# Mutating a nanobody against a CoA-binding domain-containing protein

The surface this nanobody covers combines helices, strands and loops, with a largely nonpolar patch and several charged side chains. It belongs to a CoA-binding domain-containing protein from Bacteroidota. Nothing here is measured at the bench: structures and binding outcomes are all computed.

Target sequence: MKKTTLVIGASLNESRYSNKAIRLLVENEINTLAIGIKEGEVSDVHICVEKELFENIDTVTLYINPIIQKGYYDYILSLKPVRVIFNPGTENNEFIEILKSNNILVEEACTLVLLSTNQYN

Starting nanobody (VHH, 119 residues): EVQLVESGGGLVQPGGSLTLSCAASGFTGLLAFMAWYRQAPGKKRELVAGITYNGRAYYMDSVKGRFTISRDNAKNSVYLQMNSLRAEDTAVYYCATMLLDRDVVVDVWGQGTLVTVSS

Structure prediction before any mutation:
């Protein structure tokens, strides 16, 4: 079963954490979707600027700070992901408790490290 | 300016042990991943072992059970304890880190330290 990852906070800047994550997700043959503030492509993954109605999302990986996250709570819950990853600097106790209350797994981890060490899946 | 300084390389007999050390300085941010890579003559550089900020360790198959990676976050240092060394472990060993400075990833490499396993 092929698992899909949604990157929220995607960037076209190749030196950014979320940009490198998209490239490494694709390199690891993981279905990858992306939302960011500027439309474009990274490794043939289109960056959407709107909250698209994606289906079959296994993992949401967050590259947005807790303030910005507040506008994403209902959207992320509506996707019904199996897991949400809070990358360093994105940890949000309020959202973590909301996710746990909805039976969504929470992982506080660096996505790039999980991918680089074969611990993502 | 961020720097990684390796030490601990040298000549050792087969079956012997070495401890490699690497200290990071001159940076801001988080050393999210610290690792040892090695490069033998005529070969590609390969990941030997890595360790996350929270202590999760990864090893290539050929060194599992012989090498142990550890880190000291207070000293911004990573260590590789190498036991039961074999001739095929001979290589230049490079310390590397994934430095997160704000949401920017910086890949930083040391200059390398030579490990020679020979009778």
């Amino acid at each position: 079963m092929k698992k899909t990852t949604l990157v929220i906070g995607a960037s076209l800047n190749e030196s950014r954490y979320s940009n490198k994550a998209i490239r490494l997700l694709v390199e690891n043959e993981i279905n990858t979707l992306a939302i960011g503030i500027k439309e474009g492509e990274v490794s043939d993954v289109h960056i959407c600027v709107e909250k698209e109605l994606f289906e079959n999302i296994d993992t949401v990986t967050l590259y947005i700070n807790p303030i910005i996250q507040k506008g994403y709570y209902d959207y992320i819950l509506s996707l019904k992901p199996v897991r949400v990853i809070f990358n360093p600097g994105t940890e949000n106790n309020e959202f973590i408790e909301i996710l746990k209350s909805n039976n969504i797994l929470v992982e506080e981890a660096c996505t790039l490290v999980l991918l680089s060490t074969n611990q993502y899946n | 300016e961020v720097q990684l300084v390796e030490s601990g390389g040298g000549l050792v007999q087969p079956g012997g042990s070495l401890t490699l050390s690497c200290a990071a300085s001159g940076f801001t941010g988080l050393l999210a991943f610290m690792a040892w890579y090695r490069q033998a003559p005529g070969k590609k550089r390969e990941l030997v072992a890595g360790i996350t900020y929270n202590g999760r360790a990864y090893y290539m198959d050929s060194v599992k059970g012989r090498f142990t990676i550890s880190r000291d976050n207070a000293k911004n240092s990573v260590y590789l304890q190498m036991n039961s060394l074999r001739a095929e472990d001979t290589a230049v060993y490079y310390c590397a880190t994934m430095l997160l400075d704000r949401d920017v990833v910086v890949d930083v490499w040391g200059q390398g330290t030579l490990v020679t396993v020979s009778s």

Numbering runs sequentially along each chain and follows no antibody scheme. At the start, the binder's CDR1 rests on target Pro88, Val113 and Thr117, and CDR2 reaches Glu107 and Thr117. CDR3 lies along target Ser15, Arg16, Tyr17 and Lys20, and also meets Pro88, Leu112 and Val113. Every mutation is in the binder.

## Trial 1: threonine in place of Leu100

Threonine in place of Leu100 is predicted to weaken binding. This CDR3 leucine lies against target Tyr17 and Pro88. The variant has no reliable pose, but a shorter, more polar side chain probably covers those rings less well.

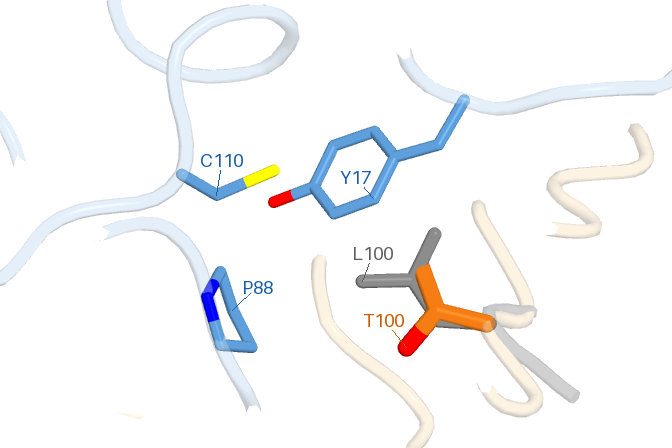
Threonine (orange) in place of Leu100 (gray), laid onto the earlier design's pose, with target Tyr17, Pro88 and Cys110 (blue). Dashes in these pictures mark polar contacts in a single prediction; some don't hold up in repeat predictions, and the text doesn't count them.

## Trial 2: alanine in place of Asp103

With alanine in place of Asp103, binding is expected to decrease relative to the start. The CDR3 aspartate forms a salt bridge with target Arg16 and a backbone hydrogen bond with Tyr17. The variant cannot be placed with confidence, so the lost charge is only a plausible cause.

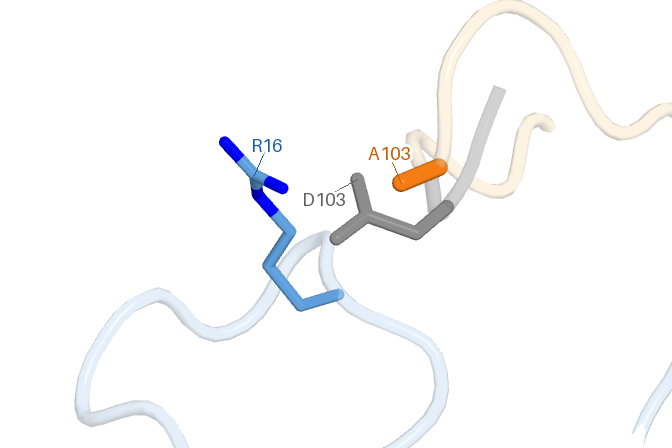
Alanine in place of Asp103, with target Arg16.

## Trial 3: glycine in place of Asp103

Put glycine in place of Asp103 and the prediction is a decline in binding. Glycine also gives up the salt bridge to target Arg16 and may loosen the loop in this design. No dependable pose emerges, and the start remains the best design so far.

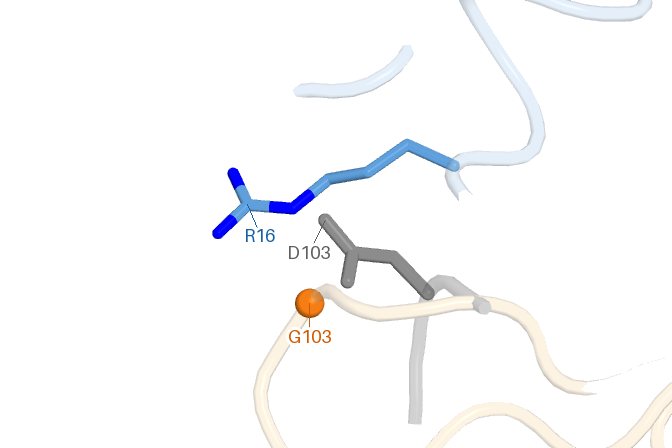
Glycine in place of Asp103, with target Arg16.

## Trial 4: leucine in place of Phe33

Predicted binding improves with leucine in place of Phe33. Both side chains sit against target Val113 and Thr117, so the contacts do not explain the gain; the smaller leucine may fit the helix more comfortably. This CDR1 mutation is carried forward.

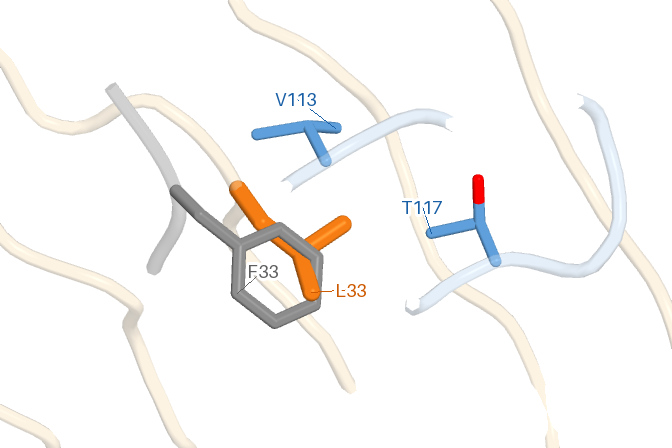
Leucine in place of Phe33, with target Val113 and Thr117.

## Trial 5: glycine in place of Asp103, alongside Leu33

Modelling places glycine at position 103 below the best design so far, which now carries Leu33. Here the aspartate leans on target Arg16 and pairs with its charge. Losing that may be the cost, though the variant's pose is uncertain.

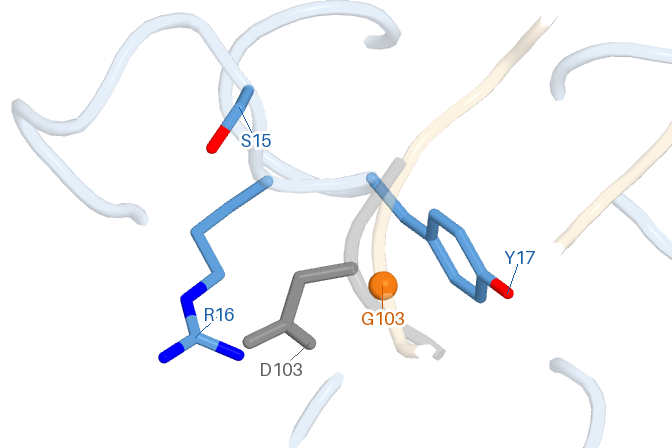
Glycine in place of Asp103, with target Ser15, Arg16 and Tyr17.

## Trial 6: lysine in place of Tyr58

With lysine in place of Tyr58, computed affinity declines sharply. The CDR2 tyrosine covers target Thr117 and Asn118, where a helix ends. A flexible, charged chain is probably a poor substitute for the broad ring, but there is no trustworthy pose to inspect.

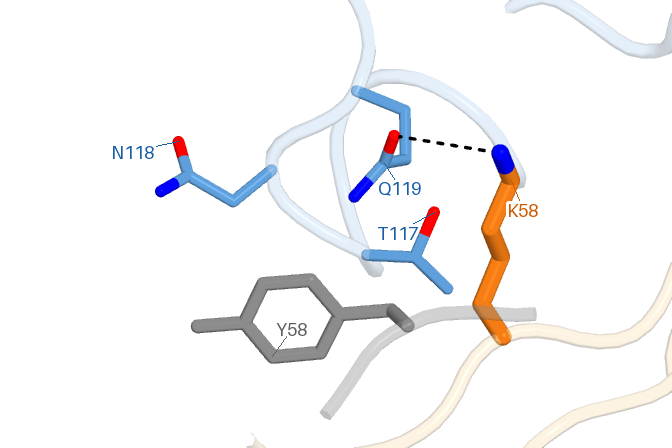
Lysine in place of Tyr58, with target Thr117, Asn118 and Gln119.

## Trial 7: tryptophan in place of Leu100

Tryptophan in place of Leu100 weakens predicted binding. Leucine rests on target Tyr17, while the variant finds no convincing placement. Since threonine also loses, this spot seems to suit a medium-sized nonpolar side chain.

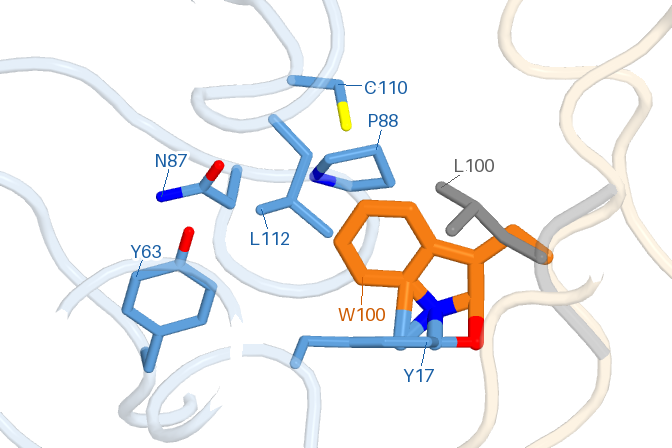
Tryptophan in place of Leu100, with target Tyr17, Tyr63, Asn87, Pro88, Cys110 and Leu112.

## Trial 8: leucine in place of Ala32

With leucine in place of Ala32, binding is expected to increase greatly. The CDR1 alanine only grazes target Cys110 and Val113, whereas leucine reaches Pro88, probably filling spare nonpolar space. Binder Asp103 also settles against target Tyr17. This becomes the best design so far.

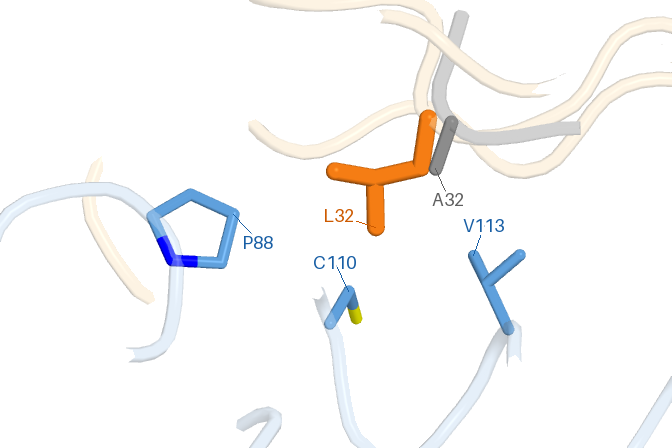
Leucine in place of Ala32, with target Pro88, Cys110 and Val113.

## Trial 9: threonine in place of Val106

Introduce threonine in place of Val106 and predicted binding stays about the same. Either CDR3 residue merely brushes target Lys20, which may be why a hydroxyl is tolerated. Binder Arg56 gains a hydrogen bond to target Gln119 without evident benefit, and valine stays.

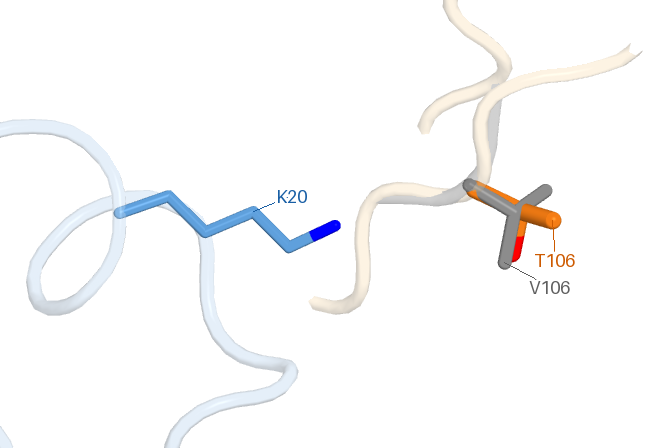
Threonine in place of Val106, with target Lys20.

## Trial 10: methionine in place of Leu32

Modelled binding deteriorates with methionine in place of Leu32. The contact moves from target Pro88 to Cys110. Both side chains are nonpolar, but unbranched methionine is more flexible and may fill the space less snugly.

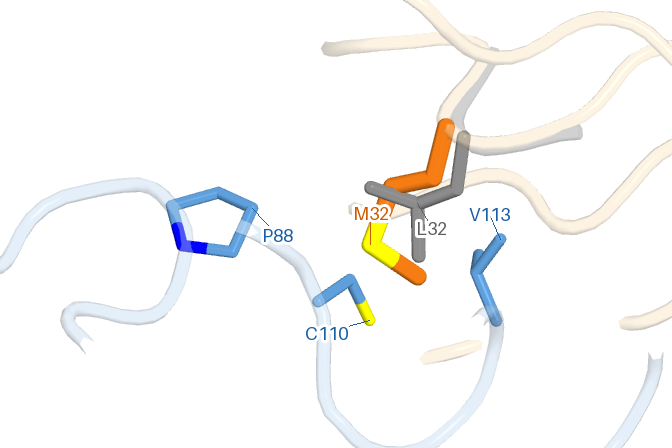
Methionine in place of Leu32, with target Pro88, Cys110 and Val113.

## Trial 11: alanine in place of Arg56

The prediction for alanine in place of Arg56 falls far below the best design so far. The CDR2 arginine forms a salt bridge with target Glu107, and alanine keeps no lasting contact. The position appears to need a side chain that can reach and bond to that carboxylate.

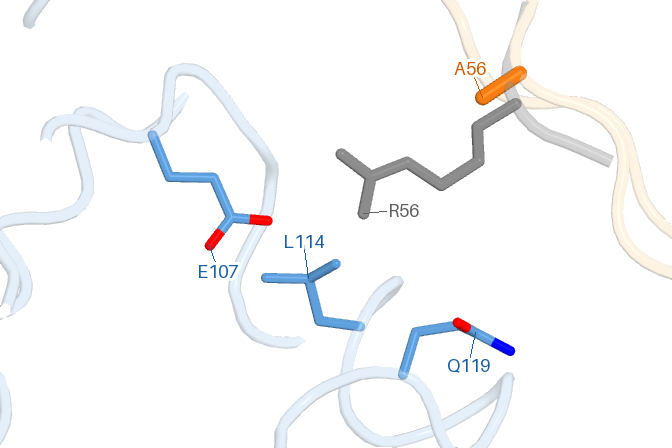
Alanine in place of Arg56, with target Glu107, Leu114 and Gln119.

## Trial 12: histidine in place of Tyr58

Computed affinity declines with histidine in place of Tyr58. Histidine still lies against target Thr117 and even adds a hydrogen bond to its backbone. The contacts leave the loss unexplained, although the smaller, more polar ring may bury less surface.

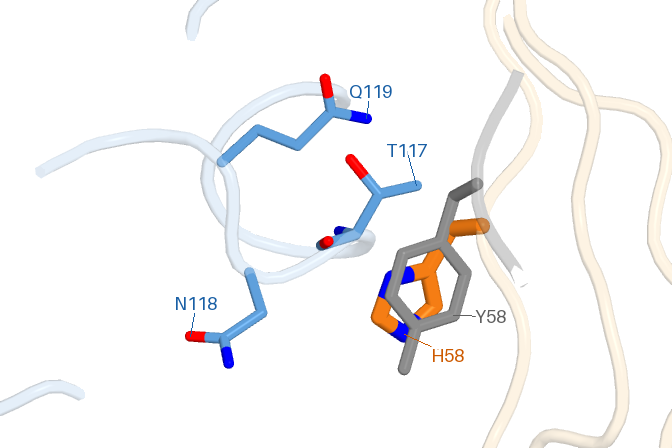
Histidine in place of Tyr58, with target Thr117, Asn118 and Gln119.

## Trial 13: methionines in place of Leu32 and Leu33, serine in place of Tyr58

Methionines in place of Leu32 and Leu33, with serine in place of Tyr58, greatly weaken predicted binding. Met32 trades target Pro88 for Cys110, Met33 keeps target Val113 but loses Thr117, and Ser58 hardly reaches target Thr117 or Gln119. Uncovering Thr117 may contribute, but the loss cannot be assigned to one mutation.

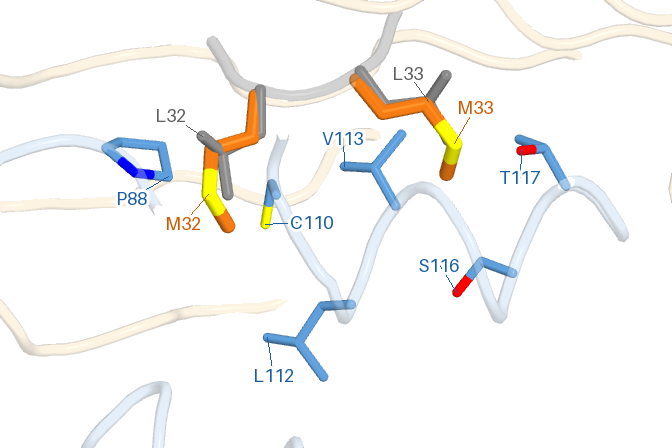
Methionines in place of Leu32 and Leu33, with target Pro88, Cys110, Leu112, Val113, Ser116 and Thr117.

## Trial 14: alanine in place of Thr52

With alanine in place of Thr52, binding is expected to increase. This CDR2 position largely withdraws from target Val113, while binder Arg56 comes to rest on target Leu114. A smaller side chain may let the loop seat better. Ala52 is carried forward.

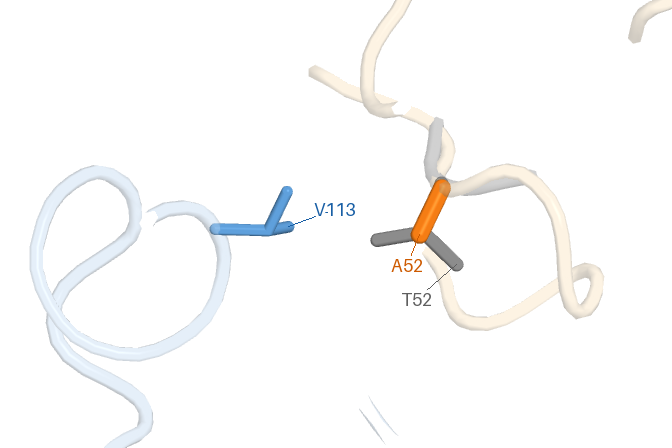
Alanine in place of Thr52, with target Val113.

## Trial 15: lysine in place of Tyr58, alongside Leu32 and Ala52

Put lysine in place of Tyr58 in this design and the result is a predicted decline in binding. Lysine meets target Thr117 and Gln119 as tyrosine does, but binder Arg56 loses its contact with target Leu114. The ring may help position the rest of CDR2.

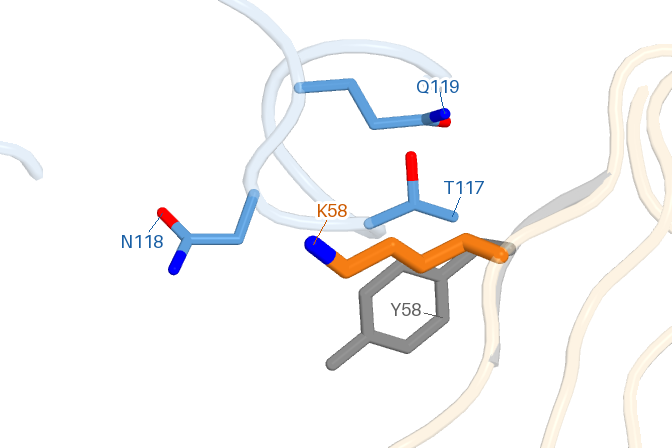
Lysine in place of Tyr58, with target Thr117, Asn118 and Gln119.

## Trial 16: tryptophan in place of Tyr53

Predicted binding deteriorates with tryptophan in place of Tyr53. The larger CDR2 ring keeps target Pro88 and Ala109 and adds Cys110. Meanwhile binder Leu32 loses Cys110, binder Asn54 loses its hydrogen bond to the backbone of target Glu108, and binder Arg56 leaves target Leu114. The extra bulk seems to displace its neighbours.

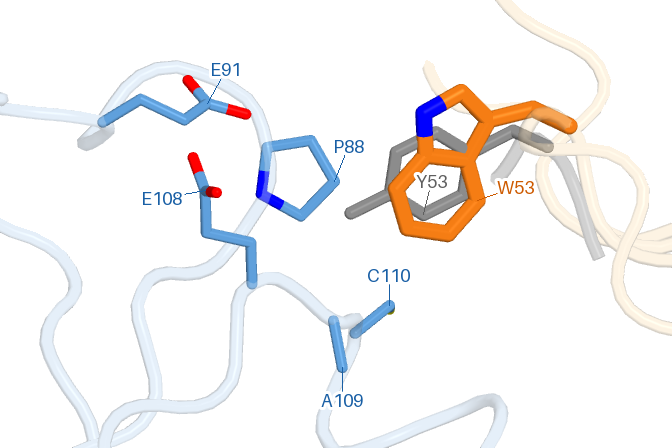
Tryptophan in place of Tyr53, with target Pro88, Glu91, Glu108, Ala109 and Cys110.

## Trial 17: valine in place of Leu32, isoleucine in place of Ala57, glycine in place of Asp103

Modelling places the combination of Val32, Ile57 and Gly103 above the best design so far. Valine sits on target Val113, where leucine met Pro88 and Cys110. In CDR2, Ile57 turns a glancing contact with target Gln119 into a backbone hydrogen bond. Gly103 gives up the aspartate's packing and salt bridge but keeps the backbone hydrogen bond to target Tyr17, and the backbone of binder Arg102 now bonds to target Arg16.

Glycine alone loses in two earlier designs, so its cost may be offset here or may depend on its surroundings. No variant separates these mutations in this design, and all three are carried forward.

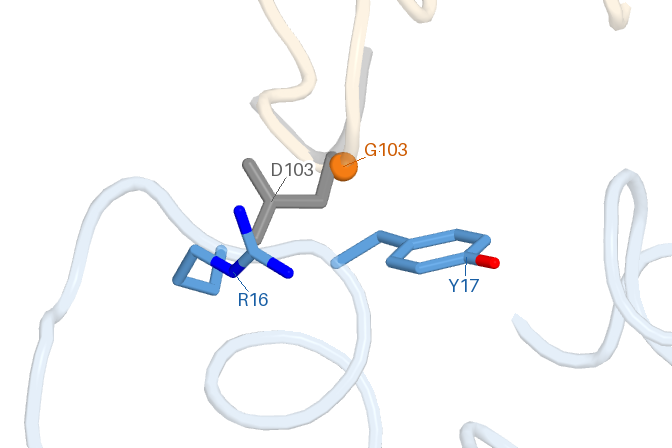
Glycine in place of Asp103, with target Arg16 and Tyr17.

## Trial 18: tyrosine in place of Arg56

With tyrosine in place of Arg56, computed affinity is about on par with the best design so far. The salt bridge to target Glu107 gives way to a hydrogen bond and packing; contact with target Leu114 persists and that with Gln119 goes. Reach and a hydrogen-bond donor can apparently stand in for charge. Arginine stays.

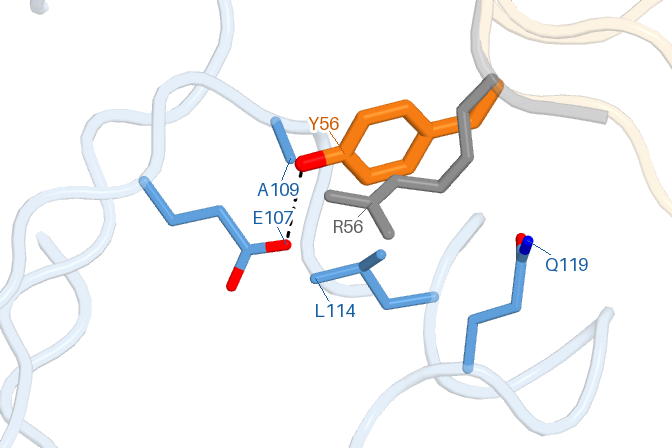
Tyrosine in place of Arg56, with target Glu107, Ala109, Leu114 and Gln119.

## Trial 19: aspartate in place of Tyr58

Aspartate in place of Tyr58 is predicted to weaken binding. Both touch target Thr117, so the contacts give no clear reason. A short carboxylate probably covers less surface and is costly to pull out of water.

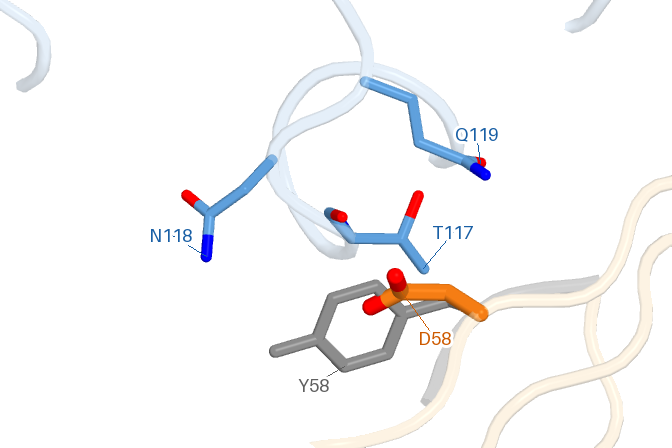
Aspartate in place of Tyr58, with target Thr117, Asn118 and Gln119.

## The resulting design

The best design overall comes from trial 17 and is predicted to bind far better than the start, with a confidently modelled interface. It differs from the start by Val32, Leu33, Ala52, Ile57 and Gly103.

Final sequence: EVQLVESGGGLVQPGGSLTLSCAASGFTGLLVLMAWYRQAPGKKRELVAGIAYNGRIYYMDSVKGRFTISRDNAKNSVYLQMNSLRAEDTAVYYCATMLLDRGVVVDVWGQGTLVTVSS

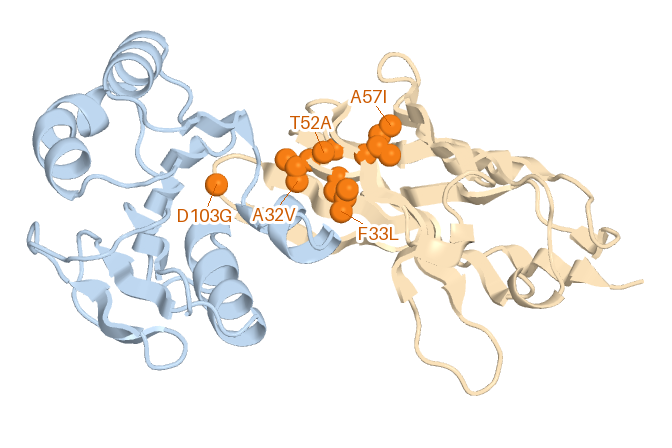
The whole final complex, with the target pale blue, the binder pale orange and the side chains that differ from the start as orange spheres.

## What this target wants from a binder

The predictions favor branched, medium-sized nonpolar side chains over target Tyr17, Pro88 and Val113: leucine at binder positions 33 and 100, and leucine or, in the final combination, valine at 32. Binder Leu30, Leu47, Met98 and Val105 extend this cover, though no trial varies them.

In CDR2, they favor a small residue at 52, tyrosines at 53 and 58, and a long hydrogen-bond donor at 56, either arginine or tyrosine, to engage target Glu107. CDR3 holds target Ser15 through Tyr17 with backbone hydrogen bonds. Aspartate is preferred at binder position 103 whenever that position changes alone, and glycine comes out ahead only in company with Val32 and Ile57.

The binder choices predicted to cost binding are threonine or tryptophan at 100, alanine or methionine at 32, phenylalanine at 33, tryptophan at 53, alanine at 56, and lysine, histidine or aspartate at 58. An added contact is not enough by itself: the predictions favor side chains that fit their space and leave their neighbours' contacts intact.